Changing a nanobody against a Thermoprotei nucleotidyl transferase domain protein

Our target is a polymerase nucleotidyl transferase domain-containing protein from Thermoprotei.

Here is its sequence: MGKAKSALASQHEALERAKSFVEKAKARASCLGLTLLGAYLVGSRARGDYLRDSDIDIILVVKGLKNLNFLERLQLFTDTLEPSIDLRIYDAEEWESTENTWINQLKQEAIKIDT

And here is the starting nanobody, numbered sequentially along its chain: EVQLVESGGGLVQPGGSLRLSCAASGFTDFIVSIIHWVRRAPGKGEELVARILVINGNTYYADSVKGRFTISADISKNTAYLQMNSLRVEDTAVYYCARRRMSLGPYEPFGGSIHWGQGTLVTVSS

The predicted pose of the binder on its target:
Amino acid sequence: MGKAKSALASQHEALERAKSFVEKAKARASCLGLTLLGAYLVGSRARGDYLRDSDIDIILVVKGLKNLNFLERLQLFTDTLEPSIDLRIYDAEEWESTENTWINQLKQEAIKIDT
Amino acid sequence: EVQLVESGGGLVQPGGSLRLSCAASGFTDFIVSIIHWVRRAPGKGEELVARILVINGNTYYADSVKGRFTISADISKNTAYLQMNSLRVEDTAVYYCARRRMSLGPYEPFGGSIHWGQGTLVTVSS
């Protein structure tokens, strides 16, 4: 079955907002002396089972965060974060590891956000 | 054991104001909450009214309530609020608070569970 027109329109808007956020996150990372290596859409909007009001689930992969806990990482990017975005931030070494089943599952559904 | 308790509903005349509260309890990290107010009017589906991202205070409002309603949060009290001004008959509904926790780390599913309160009735009538 196809999606309603409003759900399809919400996906186009969600992708535009995701790209805009990632551009700001890249600038923020650079300002902090960090390297944003990649950004990915995950969750229902990546899988295609989203609804009109579904969140935009975004992963950032950043080099240099090994010593920060996940709340500390989130706080680095809060100034541009919107209520519709659910943000998770991995250190590059965590993301590249093949030993974590949660990350491996995310990689299977992840869609790179090109900016 | 996570609970959301709405309060502040009642009967009010058109043009009046009410403040709804949504008190969170249990083993939650309130600062990483996305709090929603959702309403259901008689014979209608759910309408998202407002959202707040607690960590930074950024908000979203439905067009139908912009300029009249204000969502806010007090981290020290684990409580979100909906200030409803210039109320209209069409604002009559059961108002629900809902909370979704942001995903923080690699060892939990993305998306998490959403928790709902039981709702509080707002009636706007002369």

Every structure and every shift in binding here is a prediction, not a measurement.

We begin with V32A in CDR1, where the binder's Val32 grazes the target's Leu71 and Leu74. What this mutant does to predicted binding is essentially nothing. Ala32 has no lasting contact, and the binder's Gly105 loses a backbone hydrogen bond to target Arg88. The valine's light touch apparently adds little. The starting design remains the parent, our name for the best design so far.

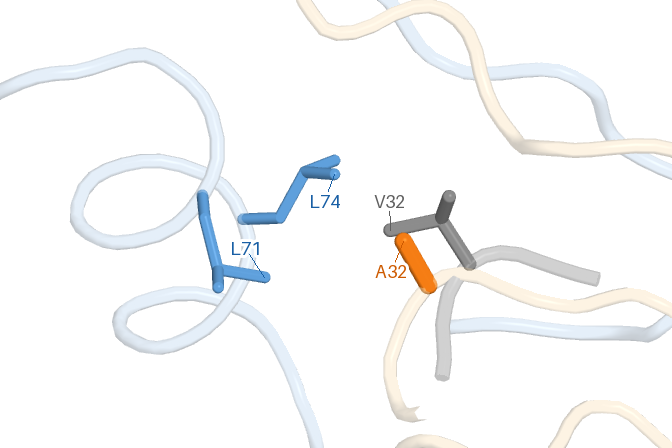
V32A beside target Leu71 and Leu74, with the old side chain gray, the new one orange and target residues blue. Dashes in these pictures mark polar contacts in a single prediction; the text counts only contacts that most of the models share.

Next is I34V, also in CDR1, where Ile34 just reaches the target's Pro83. Following this change, the nanobody is predicted to bind more tightly. Val34 now rests against Pro83, and the binder's Arg100 gains contact with target Asp86, although its Pro106 loses packing against target Tyr90. Being one carbon smaller may let valine settle more closely. This mutant becomes the parent.

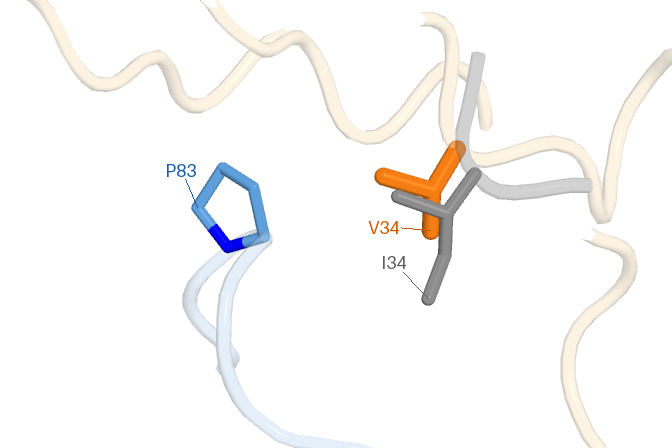
I34V beside target Pro83.

In CDR3 we try F110T with G111L. Phe110 lies against the target's Val42, Asp57, Ile59, Asp86, Arg88 and Leu106, while Gly111 brushes Asp86. The modelled interface binds far worse, and the nanobody cannot be placed reliably. Threonine probably cannot fill the ring's space, and leucine may crowd its neighbors, but we cannot separate the two effects.

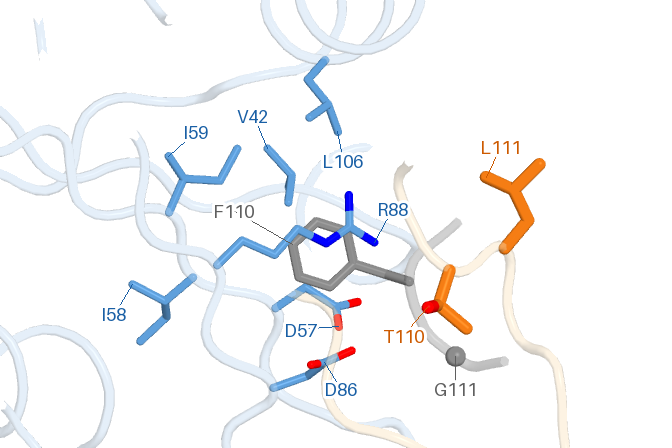
F110T and G111L among target residues including Val42, Ile59, Asp86 and Arg88.

Now take R51F in CDR2. Arg51 forms a salt bridge with the target's Asp55, hydrogen bonds to its Asp53 backbone and leans on its Pro83. If phenylalanine is introduced, the predicted verdict is severe impairment. No dependable arrangement of the complex emerges. The likely reason is that a neutral ring offers this acidic loop neither a positive charge nor a hydrogen bond donor.

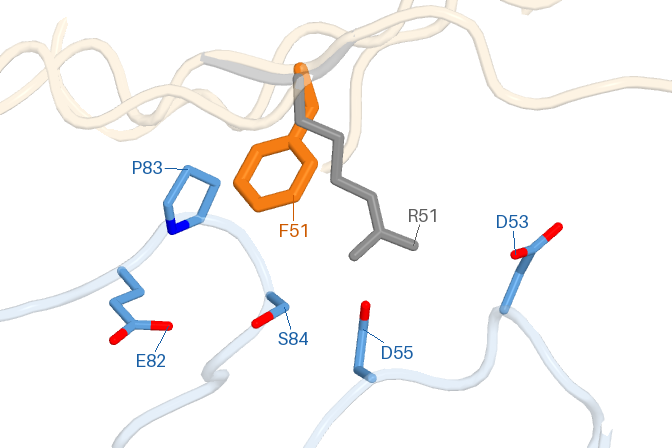
R51F laid onto the parent's pose, near target Asp53, Asp55 and Pro83.

V34Y and F110L come together, replacing the valine on target Pro83 and the ring that covers target Val42, Ile59 and their neighbors. The computed strength of binding shrinks sharply, leaving no trustworthy structure to inspect. Tyrosine may be too large where valine outdoes even isoleucine, and leucine, though hydrophobic, lacks phenylalanine's broad face. Either could be responsible.

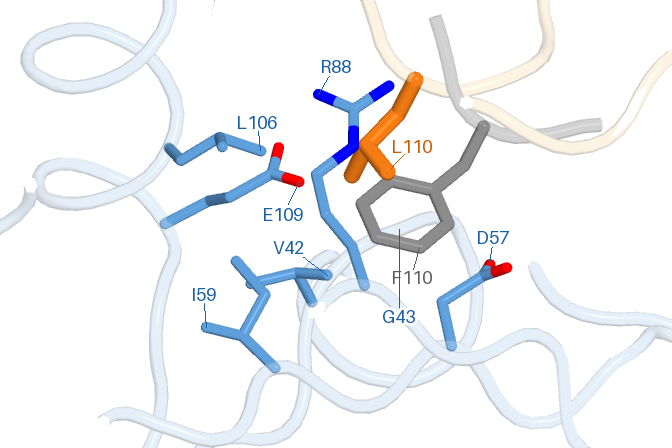
F110L among target residues including Val42, Ile59, Arg88 and Leu106.

Consider S103G with Y107N in CDR3. Ser103 hydrogen bonds to the target's Asp86 and Arg88, and Tyr107 lies against its Asn100 and Trp102. The prediction: a better binder. Gly103 only skims the serine's partners, while Asn107 hydrogen bonds to Asn100. Elsewhere, binder Arg100 gains a hydrogen bond to the target's Pro83 backbone, and binder Ile55 and Met102 meet target Leu74 and Leu81 respectively, though Arg51 loses its bond to target Asp53. Glycine's flexibility or asparagine's polar contact may help the loop settle. We carry both forward.

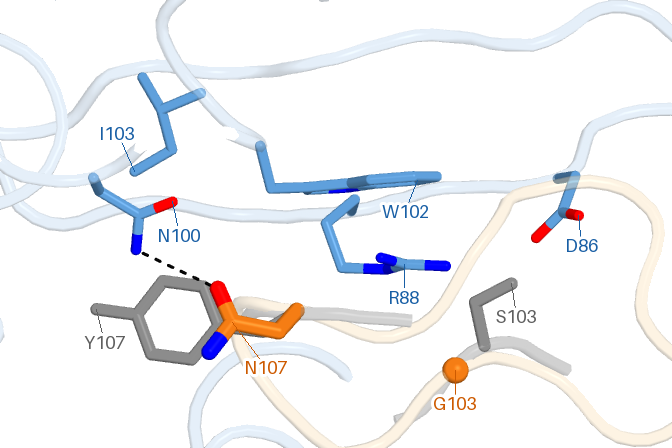
Y107N and S103G near target Asp86, Arg88, Asn100 and Trp102.

The next mutant combines F30R in CDR1 with V54P in CDR2. Neither old residue holds a contact with the target. What the pair does to predicted binding is improve it. Arg30 lightly touches target Leu71 and Gln75, and Pro54 has no steady partner. The binder's framework Leu48 now meets target Asp53 with packing and a backbone hydrogen bond, and Arg51 regains its bond there, while binder Ile55, Arg100 and Met102 give up some contact. The benefit may be indirect, perhaps through loop shape. Both changes join the parent.

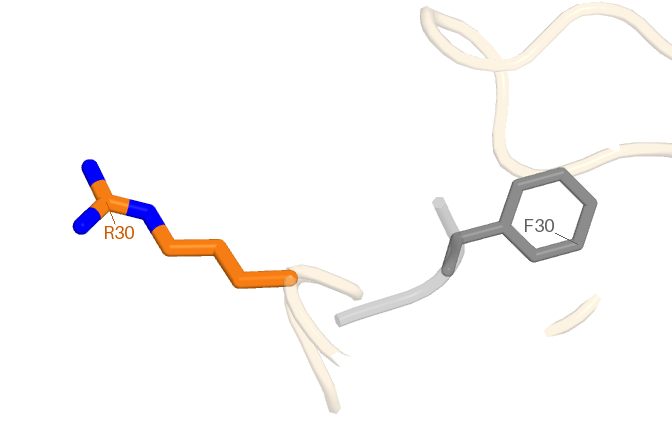
F30R, with the old binder laid onto the new pose and no target residue close enough to draw.

Then come I55N and E108W. The binder's Ile55 sits against target Thr78, and its Glu108 makes a backbone hydrogen bond to target Arg88. Following these changes, the nanobody is expected to bind much less tightly, and its position becomes uncertain. Asparagine may sacrifice a nonpolar contact, or bulky tryptophan may disturb CDR3.

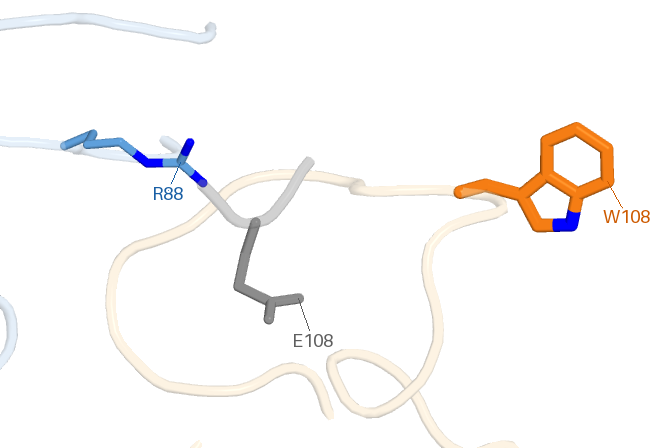
E108W laid onto the parent's pose, beside target Arg88.

We turn to R51S with N107D. In this parent, Arg51 engages the target's Asp53, Asp55, Pro83 and Ser84, and Asn107 hydrogen bonds to its Asn100. The interface is predicted to bind far worse. Ser51 keeps only Pro83, and Asp107 merely grazes target Trp102, although binder Leu53 gains contact with target Glu82. Losing the salt bridge and hydrogen bonds is a plausible cause, consistent with R51F, but both changes may contribute.

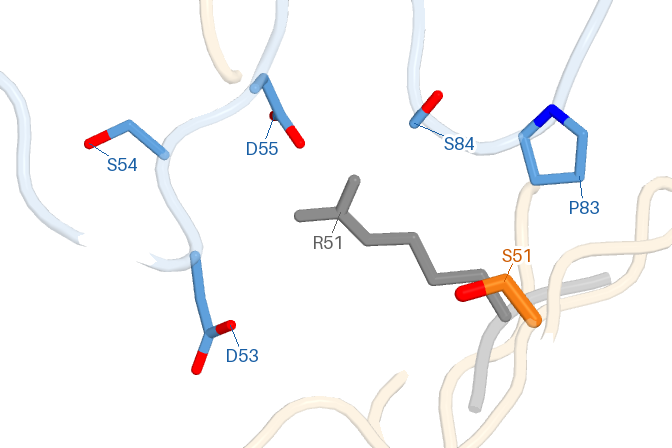
R51S near target Asp53, Asp55, Pro83 and Ser84.

Now we combine V34I, P106V and E108D. Val34 rests on target Pro83. Pro106 touches target Phe70 and makes backbone hydrogen bonds to target Tyr90 and Trp102, as Glu108 does to target Arg88. With these introduced, the computed verdict is heavy impairment, with no reliable placement. Restoring isoleucine undoes an earlier gain, but the starting design accommodates it, so a disturbed CDR3 turn probably contributes too.

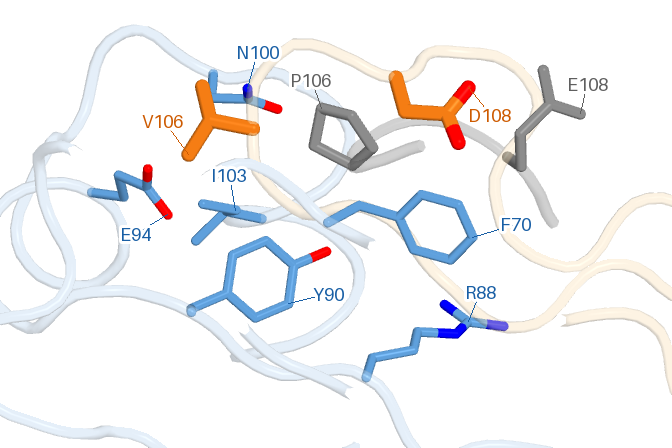
P106V and E108D near target Phe70, Arg88 and Tyr90.

R30K, I55F and M102L involve all three binding loops. Arg30 brushes target Leu71 and Gln75, Ile55 meets target Thr78, and Met102 lies across target Leu74 and Leu81. Predicted binding strength falls steeply. Lys30 has no stable contact, Phe55 moves to Leu71, and Leu102 keeps only Leu74. The whole nanobody shifts, separating its Val34 from target Pro83 and its Leu48 from target Asp53. Each change preserves charge or hydrophobicity, so shape is the likely problem.

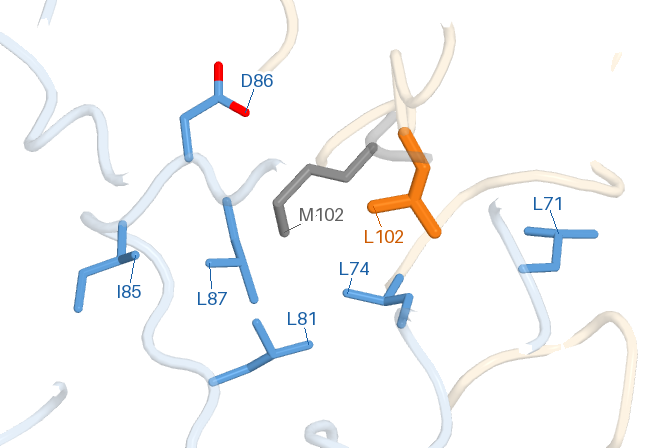
M102L near target Leu71, Leu74, Leu81 and Leu87.

Here is a single change in CDR2, L53H. The binder's Leu53 nestles against the target's Leu81 and Pro83. The prediction: a far worse binder. There is no convincing complex to read contacts from, but a polar, flat histidine is presumably a poor match for these nonpolar side chains.

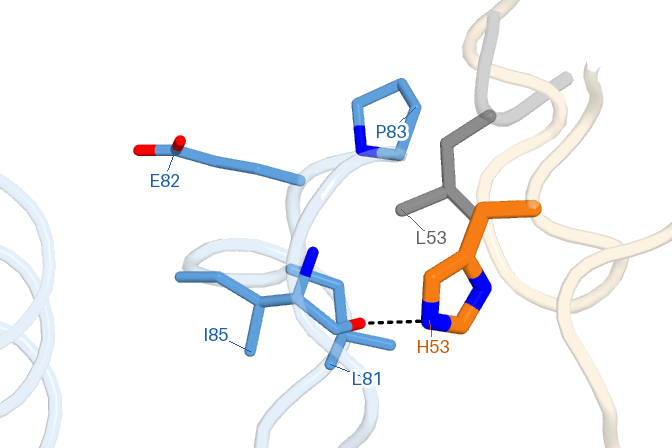
L53H near target Leu81, Glu82, Pro83 and Ile85.

Next we take V32F, M102I and P109Q. Val32 now sits against target Leu74, Met102 spans target Leu74 and Leu81, and Pro109 skims target Arg88 and Trp102. What this mutant does to predicted binding is reduce it. Yet Phe32 spreads across the target from Leu71 to Leu81, Gln109 rests on Trp102, and CDR3 gains backbone hydrogen bonds. Ile102 loses Leu81, as leucine did, which may matter, but the contacts do not readily explain the result.

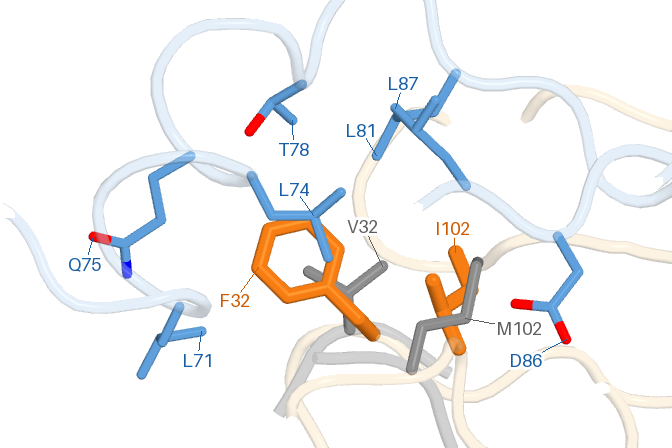
V32F and M102I near target Leu71, Leu74, Thr78 and Leu81.

Another mutant carries L53I, I55Y and P106L. Leu53 contacts target Leu81 and Pro83, Ile55 contacts target Thr78, and Pro106 engages target Phe70, Tyr90 and Trp102. Following these changes, the nanobody is predicted to hold the target far less tightly. Ile53 and Tyr55 both end up on target Leu71, and binder Leu48 leaves target Asp53. Leu106 keeps Phe70 and Tyr90 and reaches target Glu94, but loses the Trp102 bond. Displacement of CDR2 seems a likely cause, though no single change can be blamed.

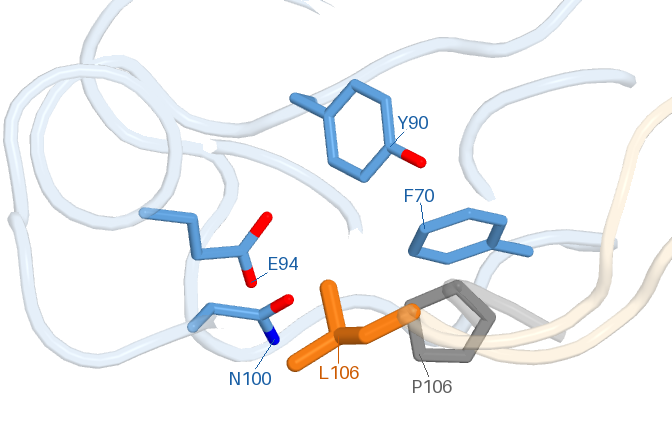
P106L near target Phe70, Tyr90, Glu94 and Asn100.

Back in CDR1, we try T28S, D29F and I31D, at positions with no persistent target contact. The modelled interface binds better. The new residues make no steady contact either, so the contacts leave this gain unexplained; an effect on the loop's conformation is one possibility. All three pass into the parent.

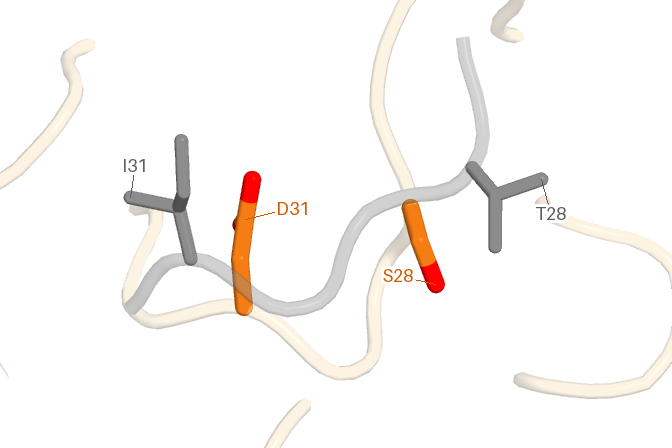
I31D and T28S, with no target residue close enough to draw.

Now R51Y comes with G103V. Arg51 still engages target Asp53, Asp55, Pro83 and Ser84, while Gly103 just reaches target Leu87. If these are introduced, the predicted verdict is a large impairment, and no binding mode is clear. Tyrosine, like phenylalanine and serine, cannot form the salt bridge, which probably matters. Valine may also restrict CDR3.

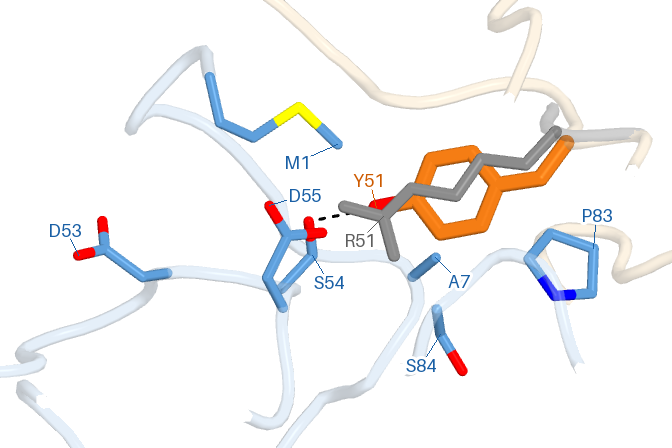
R51Y laid onto the parent's pose, near target Asp53, Asp55, Pro83 and Ser84.

Consider N56T in CDR2, where Asn56 hydrogen bonds to the backbone of target Thr78 and Leu81. The expected strength of binding shrinks greatly. Thr56 lies instead against target Leu71 and Gln75, and the nanobody shifts, with its Val34 leaving target Pro83 and its Leu48 leaving target Asp53. Threonine is polar too, but probably lacks the reach and geometry to replace the amide.

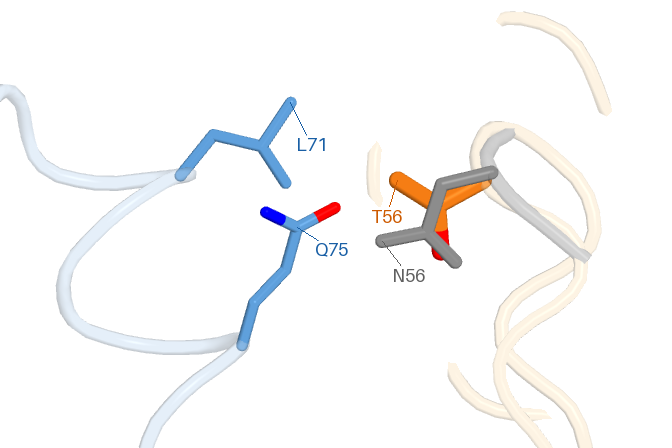
N56T near target Leu71 and Gln75, with the old binder laid onto the new pose.

The best design therefore carries T28S, D29F, F30R, I31D, I34V, V54P, S103G and Y107N. It is predicted to bind far better than the start, with a confidently modelled interface.

Its sequence is: EVQLVESGGGLVQPGGSLRLSCAASGFSFRDVSVIHWVRRAPGKGEELVARILPINGNTYYADSVKGRFTISADISKNTAYLQMNSLRVEDTAVYYCARRRMGLGPNEPFGGSIHWGQGTLVTVSS

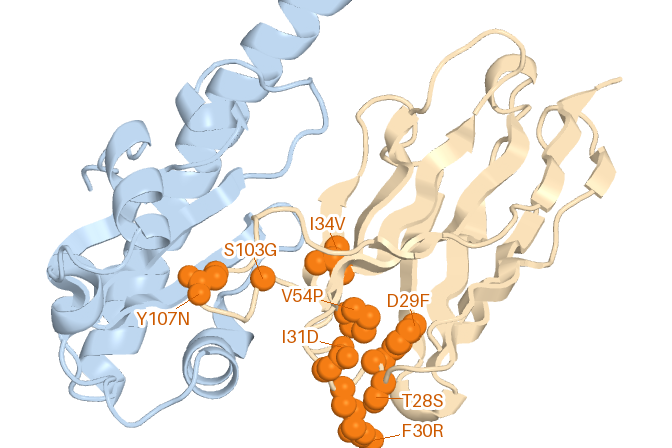
The final complex, with the target pale blue, the binder pale orange and side chains that differ from the start as orange spheres.

So what does this target want? In the binder's CDR2, the predictions favor arginine at 51, facing the target's acidic Asp53 and Asp55; leucine at 53, against target Leu81 and Pro83; and asparagine at 56, bonded to the backbone of target Thr78 and Leu81. A lone replacement at each is very costly. Nearby, at binder position 34, they prefer valine to isoleucine.

In CDR3 the evidence comes from combined changes, so it is less certain. The predictions favor keeping aromatic Phe110 over target Val42 and Ile59, flexible Met102 across target Leu74 and Leu81, and Pro106 by target Phe70, in a loop whose backbone bonds to target Asp86, Arg88 and Tyr90. Glycine at 103 and asparagine at 107 are favored as a pair. The binder's Arg100, never changed here, forms salt bridges with target Asp55 and Asp86.

The predictions argue against removing the charge at binder position 51, putting histidine at 53, or assuming that a similar side chain will do at a closely fitted site. Every combination that replaces the binder's Ile55 also fares badly. The predicted gains come from a small trim and from changes at the edges of the interface, with its central side chains left in place.